Design review of a nanobody against ribonuclease VapC47

The starting design was a 119-residue nanobody (VHH) set against a largely helical surface of ribonuclease VapC47 from Acidimicrobiaceae, using all three CDR loops and part of its framework. All structures and binding effects described here were computed, and none was measured.

Target sequence: MIYLDTSALVKLVIDEEESVALIDWLGINADALKVTSQLAHVELIRACNRLDDTLTPFARSLLSGIGSIPITSNVLNIASDLKPYELRSLDSIHLASAISIGSSLSYFVAYDLRLCAAAGEAGFSVESPSRVD

Starting nanobody sequence: QVKLQESGGGLVQPGESLTLSCAVSVRVDEDWKLGWYRQAPGKQREMVASITVEGATRYLDSVKGRFTVSRDNTKNTVKLQMNSLKPEDTAIYYCNALDVGSGLFRRYWGQGTQVTVSS

Backbone model:
Amino acid sequence: MIYLDTSALVKLVIDEEESVALIDWLGINADALKVTSQLAHVELIRACNRLDDTLTPFARSLLSGIGSIPITSNVLNIASDLKPYELRSLDSIHLASAISIGSSLSYFVAYDLRLCAAAGEAGFSVESPSRVD
Amino acid sequence: QVKLQESGGGLVQPGESLTLSCAVSVRVDEDWKLGWYRQAPGKQREMVASITVEGATRYLDSVKGRFTVSRDNTKNTVKLQMNSLKPEDTAIYYCNALDVGSGLFRRYWGQGTQVTVSS
């Protein structure tokens, strides 16, 4: 499984500098199931409505094609205890959701440096595909 | 195998117009984002225009107001109308299709068509 943080999902909807590299990397890993948190359904749709609401239907279609990890009491308990405590609460929910899947997760995909560092410390293979020419 | 075939490129004078067309070998009626990228010699490939199945469009700032992307889902085609062409629009133009609907996130490229705007 591949966990997609909201920062990665935004790049799949709204073309940014890293979007080509991210999509190509996902194409190499096409057989892997993609998952995210239920939190990302809120974050991505709110981001689209703020930046370009004409893309909101496409964002909903994208989310329908990936697995959604519920925000359970177990996820919240993991998130509450995650170090470093300077990690934002929403980022801790993303990382906790990935931890709740465990060894089935092959990659954690994110672009926030603090979240990437925390995911690496938790033992995940972290990917932040960027342009490489 | 998904195949994209571009047509309509060529040599034009500044201020002239071209229409690029791309045929996609499969149905693109849902969950496909279609678009056009370009690459000038010595430069990186850049997005020019994109269009969702719902008709939402995005454009590179330098082409906004001059270029118009459209799609025909019954013919599985995407078109780029390029008006008021400038020498800096000279590039190879690539059709692009992104399939997100099955969670596969597969991106497909055409072979490219040359657009040259003479000075």

Residues are numbered sequentially along each chain, not by an antibody scheme. In CDR3, Leu98, Val100 and Phe105 covered hydrophobic side chains of the target, while Arg107 paired with its Asp24. CDR2 lay along the target's Asp52 to Phe58. In CDR1, Lys33 formed a salt bridge with target Asp15, hydrogen-bonded to the Val13 backbone and leaned on Phe58. Each step made one mutation in the parent sequence, meaning the best design up to that point.

Step 1 changed Gly103 to Thr in CDR3, where the glycine only grazed the target's Lys34 and Gly65. The result was a large predicted loss. The variant could not be placed reliably on the target. Glycine permits backbone angles that other residues resist, and the loop may depend on that freedom.

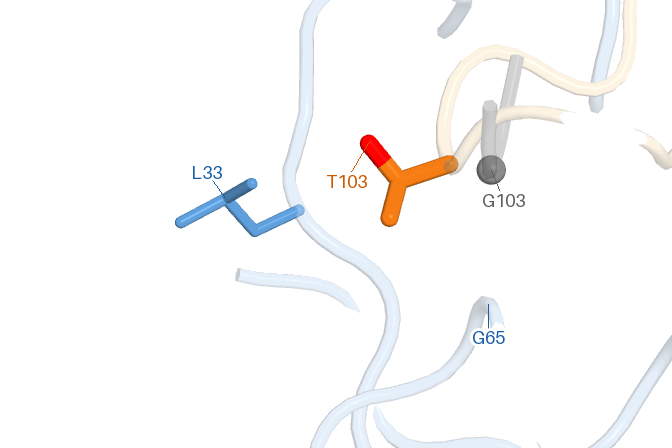
Gly103 to Thr near target Leu33 and Gly65, with the old residue in gray, the new one in orange and the target's residues in blue. The close-ups each come from a single predicted structure, whose polar contacts are dashed; the text counts only contacts that most of the models share.

Step 2 took Asp31 to Leu in CDR1. The aspartate had rested against target Ser61 and hydrogen-bonded to it. Predicted affinity fell, and the binding position became uncertain. A leucine side chain cannot form that bond, which probably accounts for the loss.

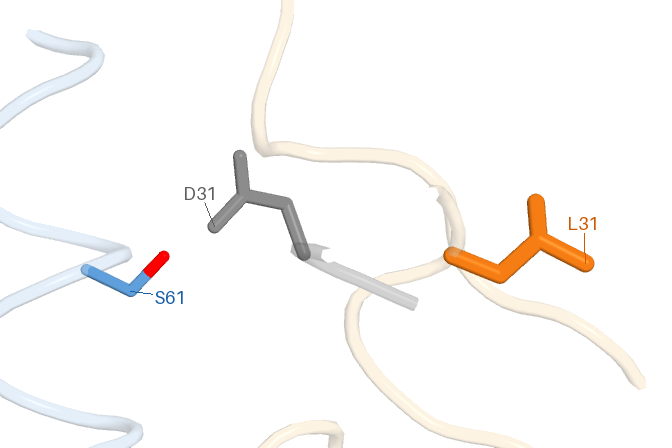
Asp31 to Leu beside target Ser61, with the variant laid onto the parent's pose.

In step 3, Arg106 to Tyr replaced a CDR3 residue that brushed the target's Ala30 and Asp31. The modelled interface deteriorated sharply, leaving no dependable pose. Such light contacts explain little, though the arginine's charge or flexibility may have suited this acidic target better than a rigid ring.

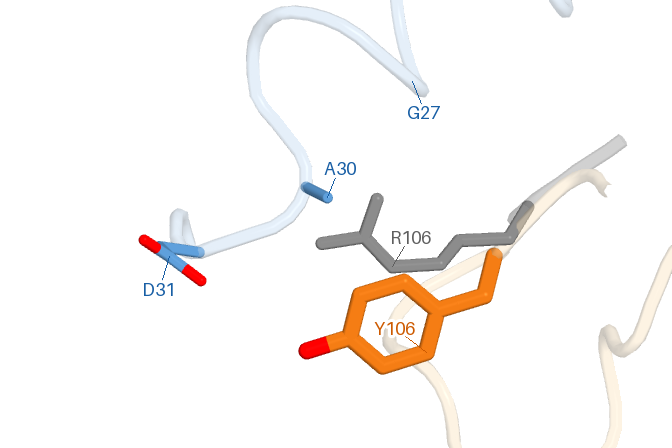
Arg106 to Tyr near target Gly27, Ala30 and Asp31.

Step 4 tested Phe105 to Trp. This CDR3 ring nestled among the target's Leu12, Leu26, Lys34, Leu62 and Ile66. A predicted loss followed, with no well-defined complex. The mostly hydrophobic pocket may fit a phenyl ring too closely to accept the larger indole.

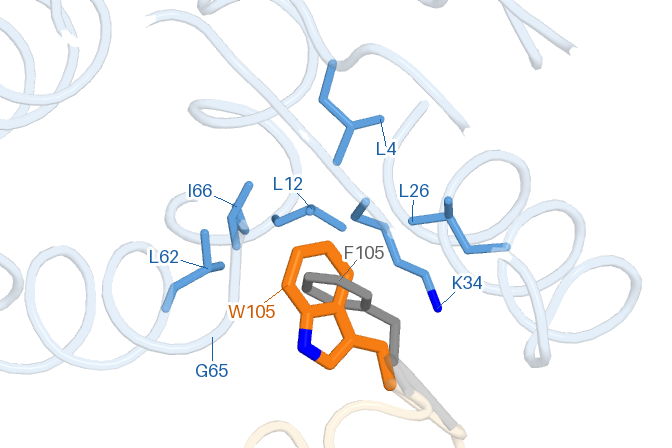
Phe105 to Trp among target Leu4, Leu12, Leu26, Lys34, Leu62, Gly65 and Ile66.

Step 5 changed Arg107 to His. Besides its salt bridge with target Asp24, the arginine lay against Val20 and Ile23. Predicted affinity was essentially unchanged, and the parent sequence was retained. Histidine kept only the Ile23 contact, while framework Tyr37 gained a hydrogen bond to target Asp15. Either the salt bridge contributed little or the new bond made up for it.

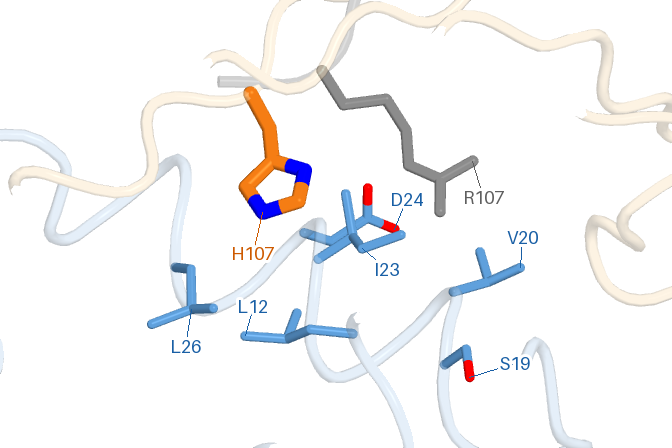
Arg107 to His with target Leu12, Ser19, Val20, Ile23, Asp24 and Leu26.

Step 6 put Ala56 to Gln in CDR2, where the alanine's methyl group met target Thr54. Predicted affinity dropped steeply, and no trustworthy placement emerged. The loop may run too close to the target here to accommodate a long polar side chain.

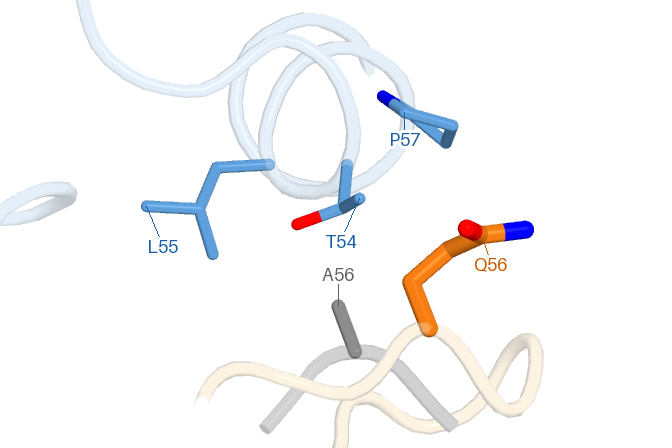
Ala56 to Gln near target Thr54, Leu55 and Pro57.

Step 7, Thr52 to Met, altered a CDR2 residue that sat against target Phe58. This brought a large predicted loss, and the pose was unresolved. Methionine often pairs well with aromatic rings, but here its length may have crowded the site, or the loop may have needed threonine's branched shape and hydroxyl.

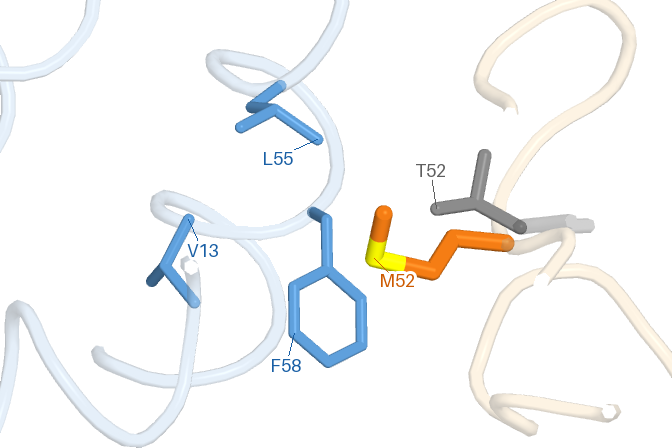
Thr52 to Met near target Val13, Leu55 and Phe58.

Step 8 tried Gly103 to Ala, at the glycine that skimmed target Lys34 and Gly65. The modelled interface deteriorated severely, again without a reliable pose. That a single methyl group was enough suggests either a backbone shape peculiar to glycine or no room for a side chain.

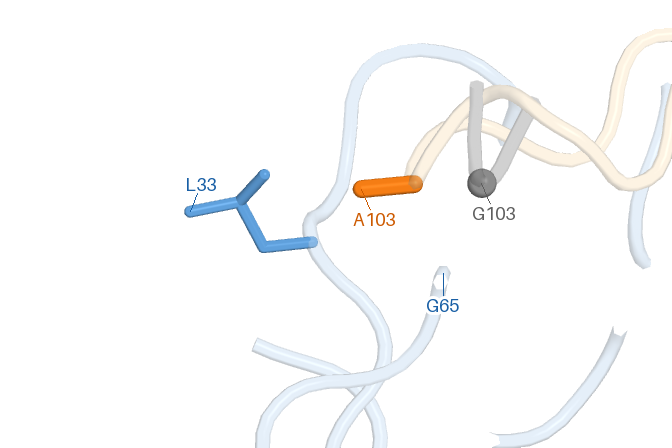
Gly103 to Ala near target Leu33 and Gly65.

Step 9 changed Glu54 to Met in CDR2, where the glutamate lay over target Pro57. Predicted affinity fell, and the nanobody's placement was doubtful. The contacts do not explain this, since methionine could in principle cover a proline too.

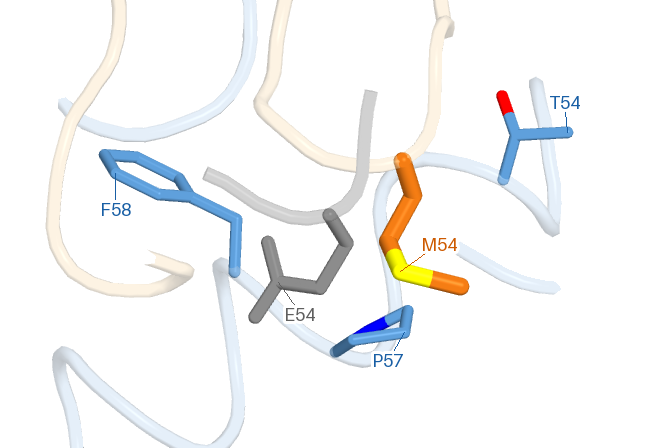
Glu54 to Met near target Thr54, Pro57 and Phe58.

In step 10, Leu98 to Phe replaced a CDR3 side chain whose only target partner was Ile23. The modelled interface improved, and the variant became the parent sequence. The ring kept Ile23 and also reached Leu12 and Phe58, apparently filling hydrophobic space that leucine had left open. Elsewhere, the nanobody's Val100 picked up target Ser61 and Leu62, and its Tyr37 hydrogen-bonded to Asp15, although its Phe105 lost touch with Leu26.

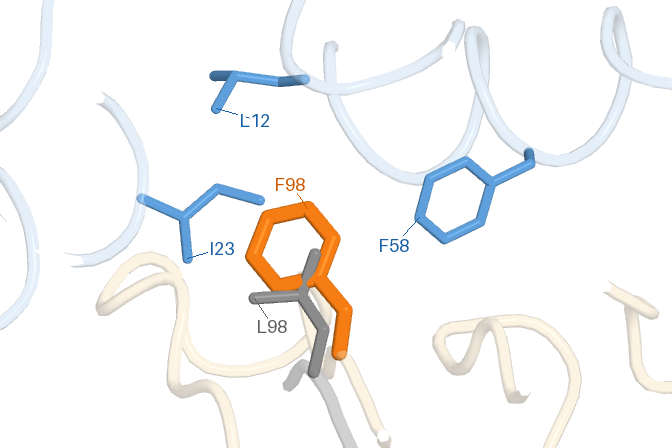
Leu98 to Phe among target Leu12, Ile23 and Phe58.

Step 11 made Gly103 to Val. In the new parent sequence, the glycine's backbone was hydrogen-bonded to target Lys34. The predicted loss was large, and no credible pose was found. As with threonine and alanine, the side chain probably distorted the loop or collided with the target.

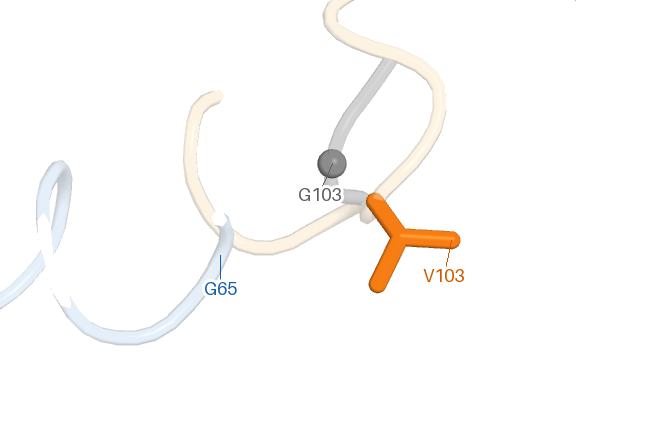
Gly103 to Val beside target Gly65.

Step 12 took Phe105 to Lys, replacing a ring now in contact with target Leu12, Lys34, Leu62 and Ile66. Predicted affinity fell a long way, and the complex was poorly defined. Lysine would bring a charge into a greasy pocket, next to the target's own lysine. Together with the tryptophan result, this suggests that both size and hydrophobicity matter there.

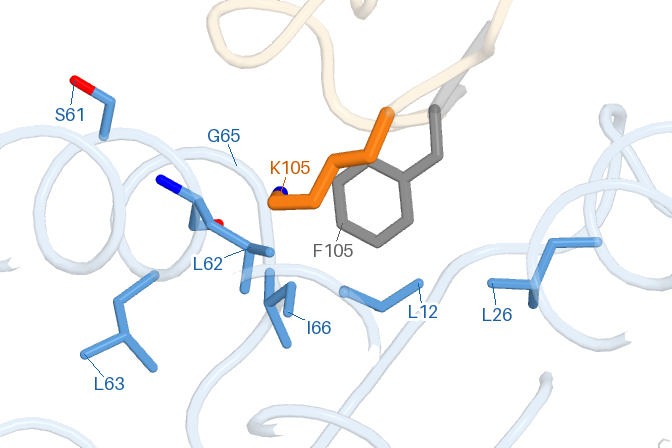
Phe105 to Lys, laid onto the parent's pose, among target Leu12, Leu26, Ser61, Leu62, Leu63, Gly65 and Ile66.

Step 13 changed Leu104 to Ser, at a CDR3 position only marginally in contact with target Ala30 and Lys34. This gave a predicted gain, so Ser104 joined Phe98 in the parent sequence. Serine made the same faint contacts, which leaves the gain unexplained, though an indirect effect on the loop is possible.

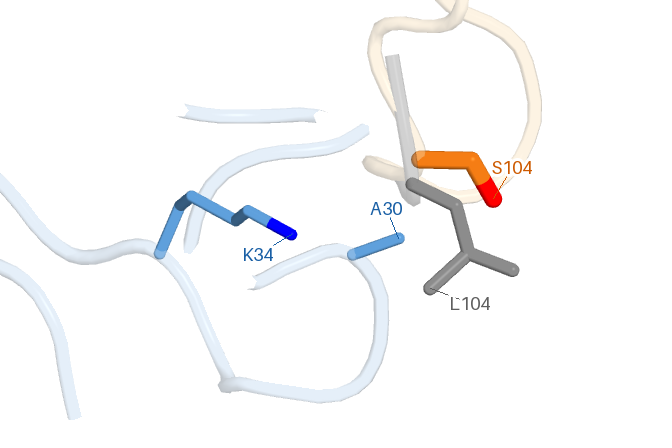
Leu104 to Ser near target Ala30 and Lys34.

Step 14 tested Arg58 to Asn in CDR2. The arginine formed a salt bridge with target Asp52 and rested on Leu55. The modelled interface held about level, and the mutation was not carried forward. Asparagine gave up both contacts and only just reached Asp15. Other nanobody residues may have compensated: Ser50 hydrogen-bonded to target Asp15, Ala56 met Leu55, and Arg107 regained a salt bridge with Asp24 that was absent in the parent.

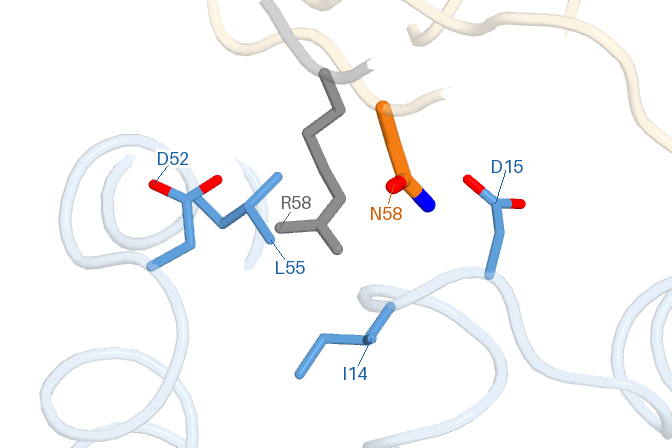
Arg58 to Asn with target Ile14, Asp15, Asp52 and Leu55.

Step 15 changed Ser104 to Ile, where the serine lightly touched target Ala30 and Lys34. Predicted affinity hardly moved, and serine stayed. Isoleucine was just as loosely engaged with those two residues. Since it is about as large and hydrophobic as leucine, the earlier gain cannot simply be credited to a smaller or more polar side chain.

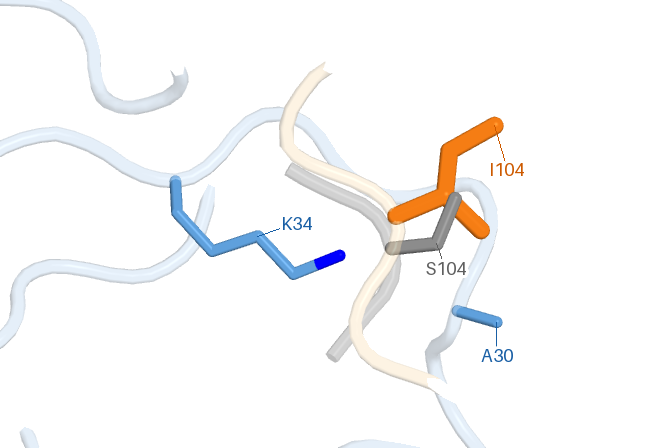
Ser104 to Ile near target Ala30 and Lys34.

Step 16 made Arg107 to Gln. In this parent sequence, the arginine's only target contact was Ile23. Predicted affinity rose, and the mutation was kept. Glutamine stayed on Ile23 and added hydrogen bonds to Asp24 and the backbone of Val20. Its amide, which can both donate and accept, seems better placed for this helix than the arginine or histidine side chains were. The nanobody's Arg106 also settled onto target Ala30 and its Trp109 onto Val20, while its Val100 left Ser61 and its Phe105 left Leu12.

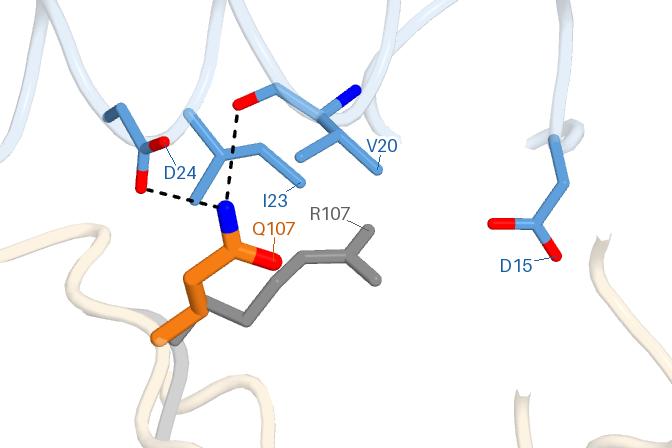
Arg107 to Gln with target Asp15, Val20, Ile23 and Asp24.

The best design overall carried three CDR3 mutations: Leu98 to Phe, Leu104 to Ser and Arg107 to Gln. It showed a large predicted gain over the starting design, and its interface was modelled with confidence.

Final nanobody sequence: QVKLQESGGGLVQPGESLTLSCAVSVRVDEDWKLGWYRQAPGKQREMVASITVEGATRYLDSVKGRFTVSRDNTKNTVKLQMNSLKPEDTAIYYCNAFDVGSGSFRQYWGQGTQVTVSS

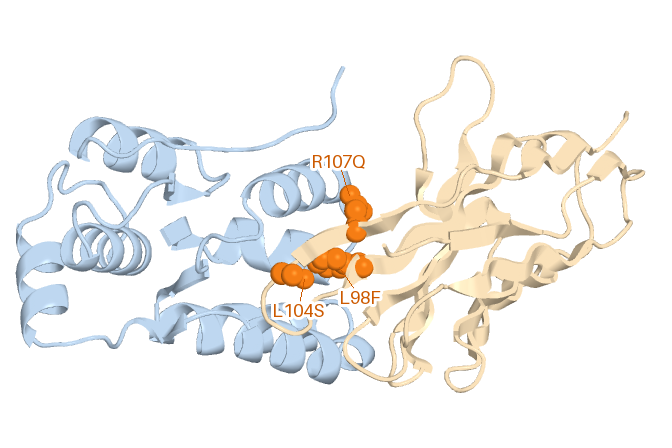
The whole final complex, with the target in pale blue, the nanobody in pale orange and the side chains that differ from the start as orange spheres.

On this target, the predictions favor a hydrophobic CDR3 core with well-placed polar groups around it. They favor phenylalanine at nanobody position 98 to span target Leu12, Ile23 and Phe58, and again at 105 against Leu26, Lys34 and Ile66, with Val100 covering Phe58 and Leu62. At the rim, they favor glutamine at 107 to bond with the target's Val20 backbone and Asp24, and aspartate at 31 to bond with its Ser61. The nanobody's Lys33 held target Asp15 in both the starting and final designs, but was never varied. Position 104 took serine or isoleucine about equally, and exchanging Arg58 or Arg107 for a residue that formed no salt bridge carried no clear predicted cost.

The predictions argue against adding a side chain at the nanobody's Gly103, putting a larger ring or a charge at 105, or lengthening Thr52 or Ala56. They also favor keeping Glu54 and Arg106, although those two positions, like 31, 52 and 56, were each tested with only one replacement.